Biochemist: The target is a heavy-metal-associated domain-containing protein from Xanthomonadaceae, possibly a single domain of it: MEFHVRASRPLPPLAIIEDALLAFDPASVVDLDLVQGLRVNAAIDAAQLVELLNGVGGHVLPDEVEQQPSVCCGGCSG

The starting binder is a nanobody: QVQLQESGGGLVQPGGSLRLSCAASGFTEGYYVDSWVRQAPGEGREWVSVITWLRDYTYYVDSVKGRFTIARDNVKNTLYLLMDSLKSDDTAVYYCAKFQISPGKSLTLYWGQGTQVTVSS

Predicted complex (target, then binder):
Amino acid sequence: MEFHVRASRPLPPLAIIEDALLAFDPASVVDLDLVQGLRVNAAIDAAQLVELLNGVGGHVLPDEVEQQPSVCCGGCSG
Amino acid sequence: QVQLQESGGGLVQPGGSLRLSCAASGFTEGYYVDSWVRQAPGEGREWVSVITWLRDYTYYVDSVKGRFTIARDNVKNTLYLLMDSLKSDDTAVYYCAKFQISPGKSLTLYWGQGTQVTVSS
């Protein structure tokens, strides 16, 4: 599933977040976008993503995590 | 049963040093992110330093960079925070935290009881 995280507070460094996501889902992908914020593609639900980000020092609220529509192709993140 | 026990806190003058220890027991092998988190009176919790298990990345909040060092001894199952050049603003209860990541299943954050650090002249 794909998520955009638009945190109001600074997130931990991307490398920390990536390490935690890879530990949860070895196929996960994460990056930072100037407009969309933190973008996460992983086998995780929104509540777990909030827990993961906050477990490594984030201050993310559940409503700051926006799950993207589930589609059959990889072109949704346009 | 899992346990985290902090020690090494105390009263120190500004410019002084302390070494905090966090002894961990009962944890299975797995993926963990280890942290030191502090809480000053009337304030929220602040992640001071983080060390990851998978690639050993370290992180420090800007206010402690160059002064604090996180270290992990996997033989003794002990997490350390070496604190140098302490300031009054560092006064807080310091907690160690272990964030257990069970691939594809669960995420669990474990906390110690905390150790008081007081920096006062």

Where do they meet?

Structural biologist: On a mostly helical target face, with hydrophobic Ile16, Phe24, Leu52 and Val56 alongside acidic Glu18 and Asp19. All structures and binding effects here are predictions, not experimental findings. Numbering runs sequentially along each chain, without an antibody scheme.

Biochemist: In the binder's CDR3 loop, Gly104 shares a backbone hydrogen bond with target Phe24. Does G104I improve the fit?

Structural biologist: No, predicted binding is about unchanged, so glycine stays. Ile104 makes no steady contact, which suggests that bond is dispensable.

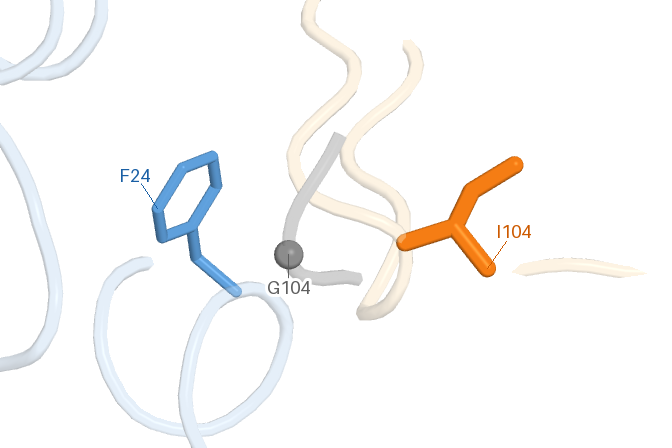
G104I beside target Phe24, with the old side chain gray, the new one orange and target residues blue. Dashes in these pictures mark polar contacts in a single prediction; the text follows the consensus of the predictions, so the two can differ.

Biochemist: Binder Phe99, in CDR3, rests against target Leu52, Gly55 and Val56. Which way would F99L move binding?

Structural biologist: Upward, in the prediction, and this becomes the working design. Leu99 keeps only target Gly55, which binder Leu109 now also reaches. The smaller side chain may let the loop settle better.

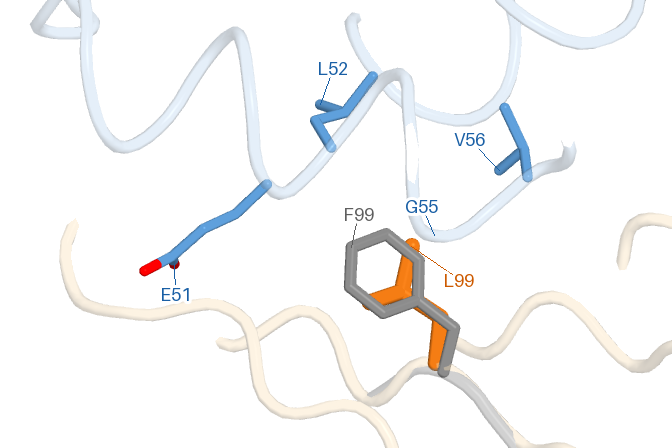
F99L with target Glu51, Leu52, Gly55 and Val56.

Biochemist: Binder Gln100, next door, has no steady target contact. What is your verdict on Q100R?

Structural biologist: Neutral; computed binding is flat. Arginine finds no partner either, and glutamine stays.

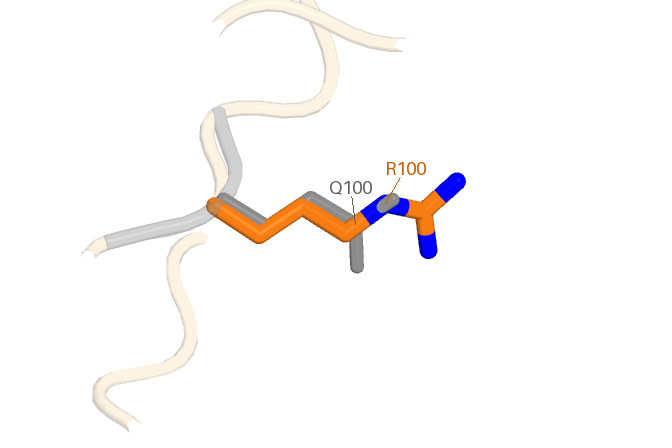
Q100R, with no target residue close enough to draw.

Biochemist: Binder Leu107, in CDR3, touches target Phe24, Gln48 and Leu52. Is binding preserved, improved or reduced by L107I?

Structural biologist: Preserved, as modelled. Isoleucine adds target Glu51, but the two isomers probably fill the space comparably. The working design is unchanged.

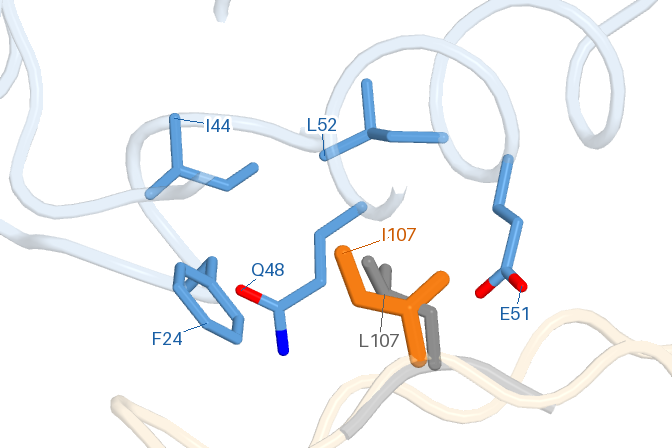
L107I with target Phe24, Ile44, Gln48, Glu51 and Leu52.

Biochemist: Binder Leu109, in CDR3, covers target Gly55. True or false: L109D binds less well than the working design.

Structural biologist: True, predicted binding falls, so leucine stays. Asp109 only grazes target Glu51 and Gly55. Despite contacts gained elsewhere, replacing hydrophobic cover with an acid near a glutamate probably costs too much.

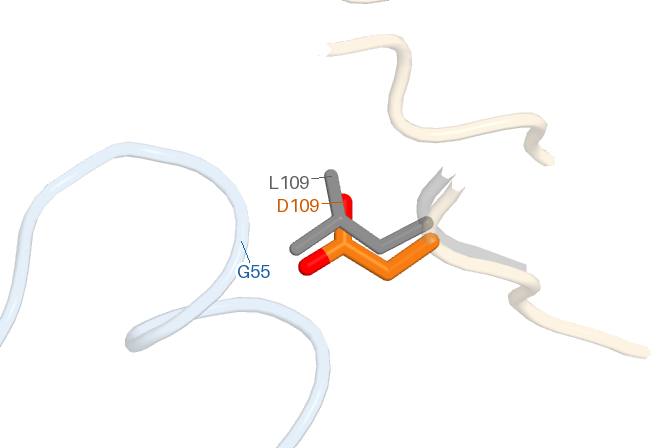
L109D beside target Gly55.

Biochemist: Binder Trp53, in CDR2, makes no lasting target contact. Does W53A improve complementarity?

Structural biologist: Yes, predicted binding improves, and the mutation is carried forward. Binder Ala53 and Leu54 both gain backbone hydrogen bonds to target Asp19, and Leu54 reaches target Ala23. Removing bulk probably lets the loop close around the aspartate, although binder Tyr57 loses touch with it.

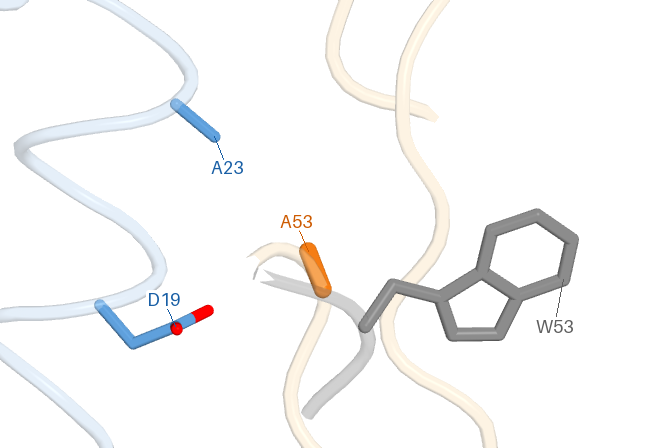
W53A with target Asp19 and Ala23.

Biochemist: Besides that bond, binder Leu54 now lies against target Asp19, Leu22 and Ala23. In what direction would L54I move binding?

Structural biologist: Neither; predicted binding stays put. Isoleucine makes the same contacts with similar chemistry, and the working design keeps leucine.

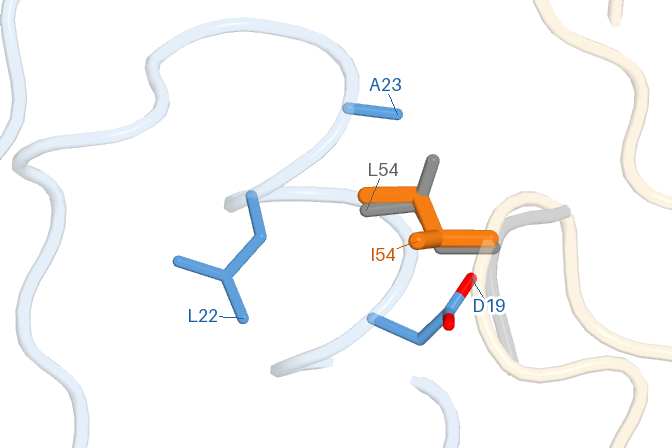
L54I with target Asp19, Leu22 and Ala23.

Biochemist: Binder Tyr59, in CDR2, leans on target Pro13 and Ile16. How would you judge Y59L?

Structural biologist: Unfavourable; computed binding drops sharply, so tyrosine stays. Leu59 retains only target Ile16, and binder framework residue Trp47 loses target Val56. The broad ring may help seat this edge of the interface.

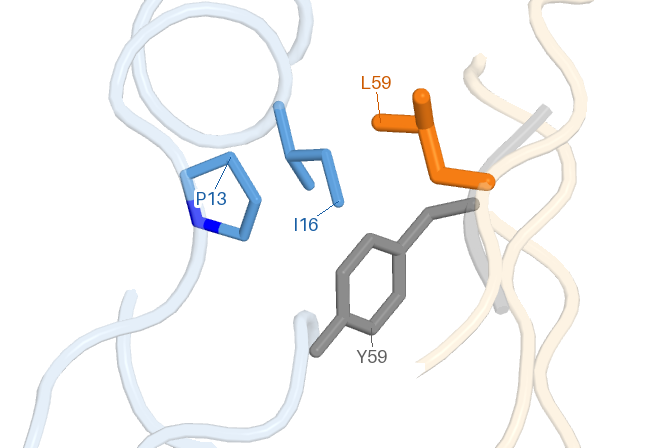
Y59L with target Pro13 and Ile16.

Biochemist: Binder Val33, in CDR1, touches target Val56, while binder Arg55 forms a salt bridge with target Glu18 and a backbone bond to Asp19. Binder Ser106 skims target Phe24 and Gln48. Do V33W, R55A, Y59F and S106W together preserve, improve or reduce binding?

Structural biologist: They greatly reduce predicted binding, and none is kept. Trp33 gains contacts, including a hydrogen bond to target Asp19, and Phe59 keeps the tyrosine's partners. But Ala55 disengages, and binder residues 53 and 54 lose their bonds to Asp19. That lost grip is a plausible cause, though no single mutation can be blamed.

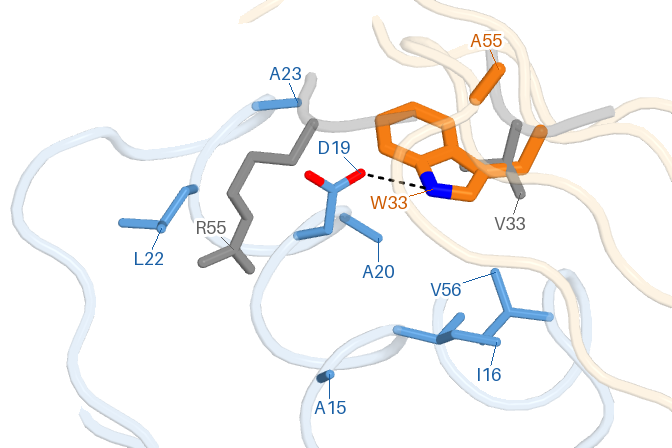
V33W and R55A with target residues including Asp19, Ala20, Ala23 and Val56.

Biochemist: Back to binder Leu54, over target Asp19, Leu22 and Ala23. True or false: L54Y weakens binding.

Structural biologist: True, in the prediction, so it is dropped. Tyr54 keeps the backbone bond but no longer nestles against target Asp19. The ring probably fits less snugly than a branched aliphatic chain.

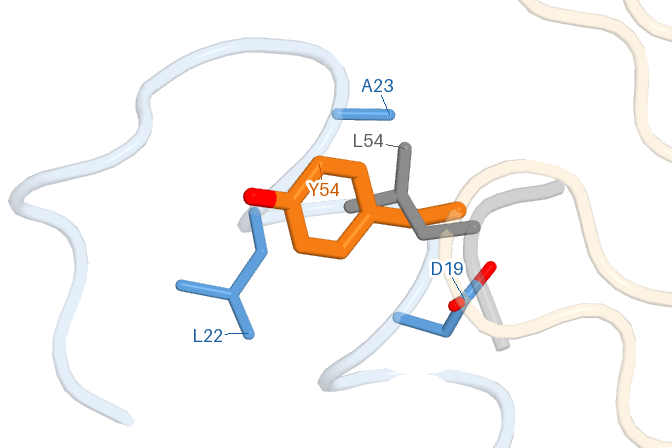
L54Y with target Asp19, Leu22 and Ala23.

Biochemist: Binder Tyr31, in CDR1, touches target Ala23; binder Leu99 and Leu109 cover target Gly55; binder Gly104 bonds to target Phe24. Does combining Y31K, L99I, G104L and L109R improve the fit?

Structural biologist: No, modelled binding is far worse, and the candidate is discarded. Lys31 and Ile99 keep those contacts, Leu104 loses the bond, and Arg109 merely brushes target Glu51. Losing leucine at 109 may contribute, as with L109D, but the effects cannot be separated.

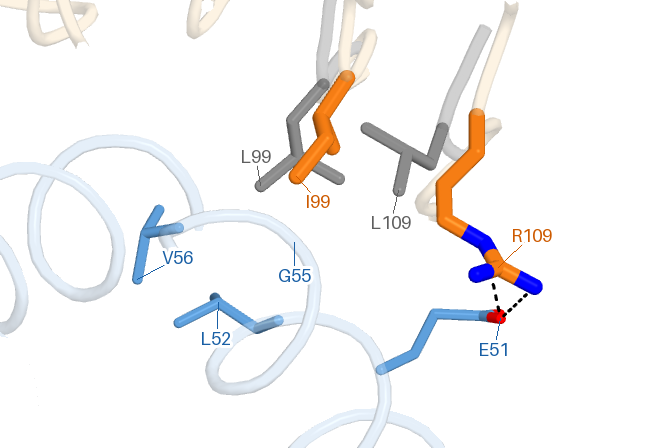
L99I and L109R with target Glu51, Leu52, Gly55 and Val56.

Biochemist: Binder Lys105, in CDR3, makes a backbone hydrogen bond to target Gln48. Where would K105N take binding?

Structural biologist: It is expected to stay level, so lysine remains. Asparagine keeps the bond, presumably because it does not depend on the side chain.

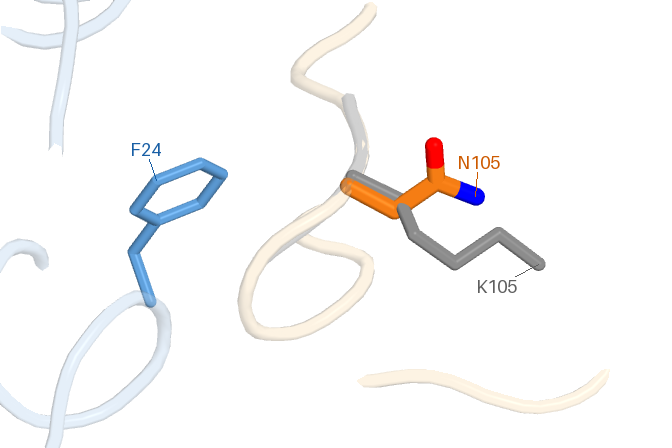
K105N near target Phe24.

Biochemist: Binder Pro103 grazes target Ala23 and Phe24, while binder Leu54, Lys105 and Leu107 have the contacts we described. What is the verdict on L54I, P103A, K105E and L107I together?

Structural biologist: Strongly unfavourable for predicted binding, so nothing is adopted. CDR3 contacts change little, yet Ile54 hardly reaches target Asp19, binder Ala53 loses its bond there, and binder Arg55 loses its salt bridge. Both isoleucines were tolerated alone, so the other mutations or the combination may be loosening CDR2.

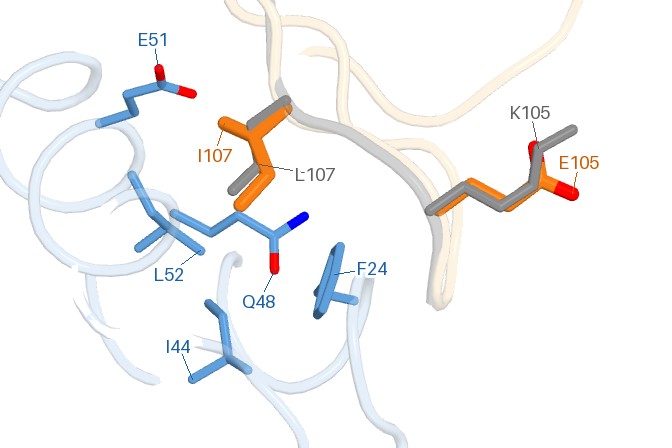
L107I and K105E with target Phe24, Ile44, Gln48, Glu51 and Leu52.

Biochemist: Binder Leu54 sits against acidic target Asp19. Is binding preserved, improved or reduced following L54R?

Structural biologist: Greatly reduced, as computed, so leucine stays. Arg54 forms a salt bridge with Asp19, but the backbone bonds from binder residues 53 to 55 vanish, as does binder Arg55's bridge to target Glu18. One new charge pair apparently cannot replace that network.

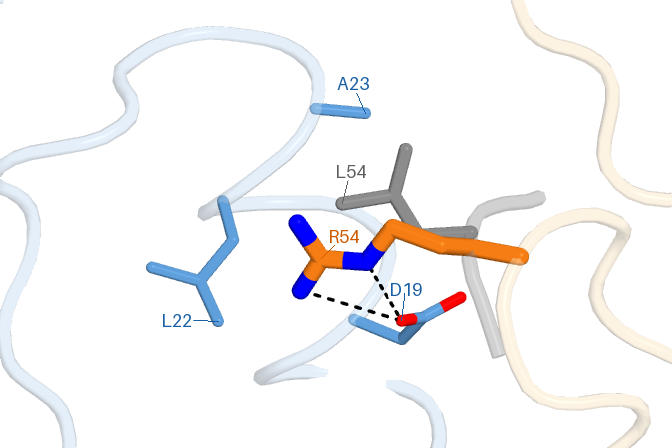
L54R with target Asp19, Leu22 and Ala23.

Biochemist: Binder Ala53 bonds through its backbone to target Asp19. True or false: A53V binds less well than the working design.

Structural biologist: True, and by a wide predicted margin, so alanine stays. The bond survives, while binder Val50 loses target Ile16. The contacts hardly explain so large a drop, but valine and tryptophan both trailing alanine suggests that space is tight.

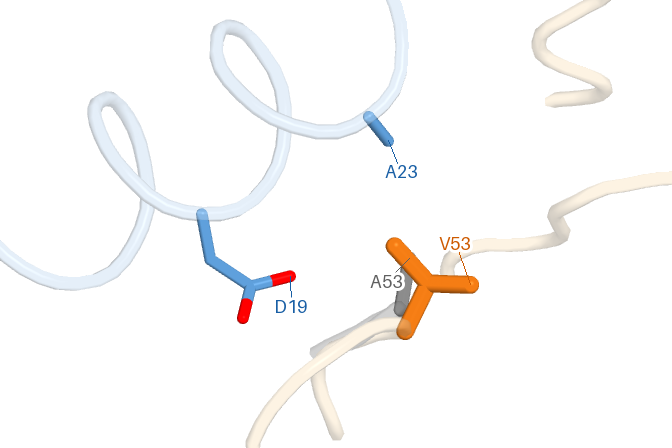
A53V with target Asp19 and Ala23.

Biochemist: Binder Tyr31 and Leu54 both touch target Ala23; binder Leu107 meets target Phe24, which binder Ser102 only skims. Do Y31R, L54I, S102I and L107I together improve complementarity?

Structural biologist: Yes, predicted binding improves, and all four enter the working design. Ile54 keeps leucine's contacts and Ile107 adds target Glu51, while Arg31 and Ile102 make only glancing contact. L54I and L107I were each neutral earlier, so the gain may come from the other two or the combination; the contacts do not settle it.

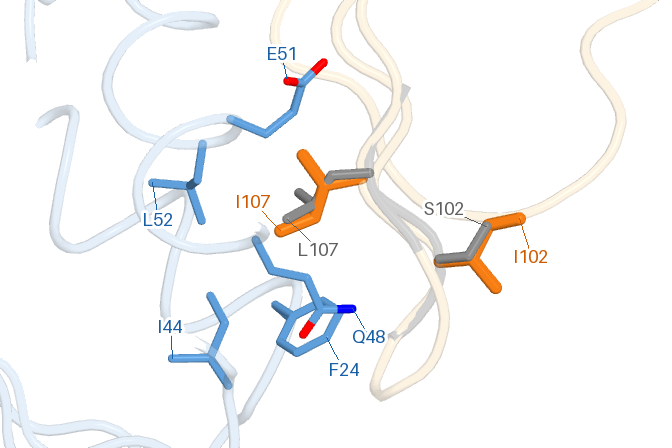
L107I and S102I with target Phe24, Ile44, Gln48, Glu51 and Leu52.

Biochemist: Binder Lys105 still bonds to target Gln48. Which way, if any, would K105V move binding?

Structural biologist: Modelled binding holds steady, and lysine stays. Valine makes the same backbone bond, again suggesting that the side chain matters little.

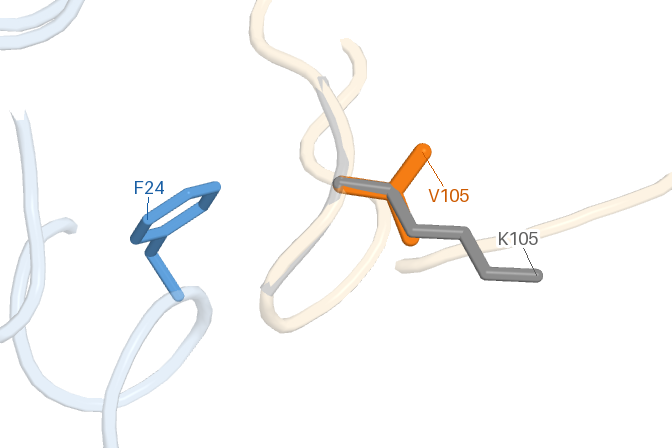
K105V near target Phe24.

Biochemist: Binder Ile54 and Arg55 grip target Asp19, binder Ile101 covers target Ala20, Ala23 and Phe24, and binder Ile107 spans target Phe24, Gln48, Glu51 and Leu52. Your verdict on I54R, R55W, I101L and I107Y together?

Structural biologist: Unfavourable; predicted binding falls steeply, and none is kept. The binder cannot be placed reliably, so its contacts are unknown. Arginine at 54 was damaging alone and may contribute here.

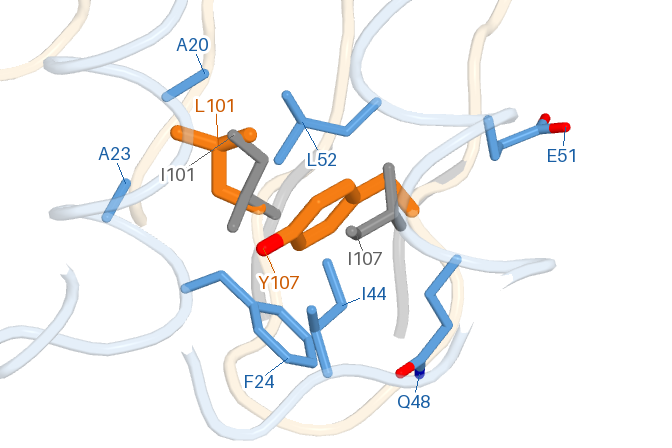
I107Y and I101L laid onto the earlier design's pose, with target residues including Ala23, Phe24, Gln48 and Leu52.

Biochemist: Which design comes out best overall?

Structural biologist: The one carrying Y31R, W53A, L54I, F99L, S102I and L107I, predicted to bind far better than the start: QVQLQESGGGLVQPGGSLRLSCAASGFTEGRYVDSWVRQAPGEGREWVSVITAIRDYTYYVDSVKGRFTIARDNVKNTLYLLMDSLKSDDTAVYYCAKLQIIPGKSITLYWGQGTQVTVSS

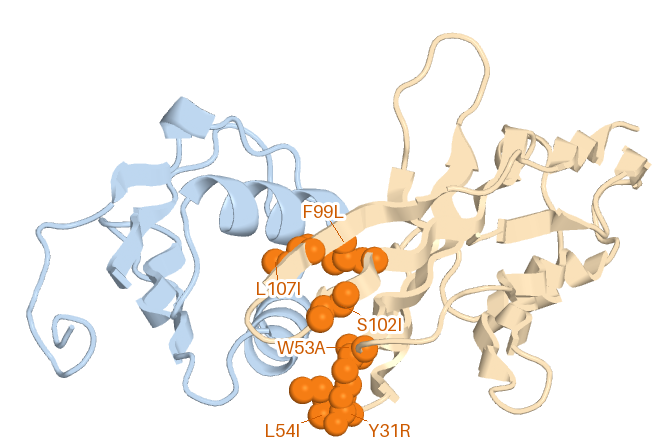
The final complex, with the target pale blue, the binder pale orange and side chains that differ from the start as orange spheres.

Biochemist: So what does this target want from a binder?

Structural biologist: The predictions favor a CDR2 whose backbone at 53 to 55 hydrogen-bonds to target Asp19, assisted by binder Thr52. That goes with a small alanine at 53, leucine or isoleucine at 54, and Arg55 paired with target Glu18. They also favor tyrosine over leucine at binder position 59, beside target Ile16.

In CDR3 they favor aliphatic side chains: leucines at 99 and 109 over target Gly55, with Ile101 and either leucine or isoleucine at 107 around target Phe24. Binder positions 100, 104 and 105 tolerate the single mutations tried. The changes to avoid are bulk at 53, tyrosine or arginine at 54, an acid at 109, and new contacts that come at the expense of the backbone grip on target Asp19.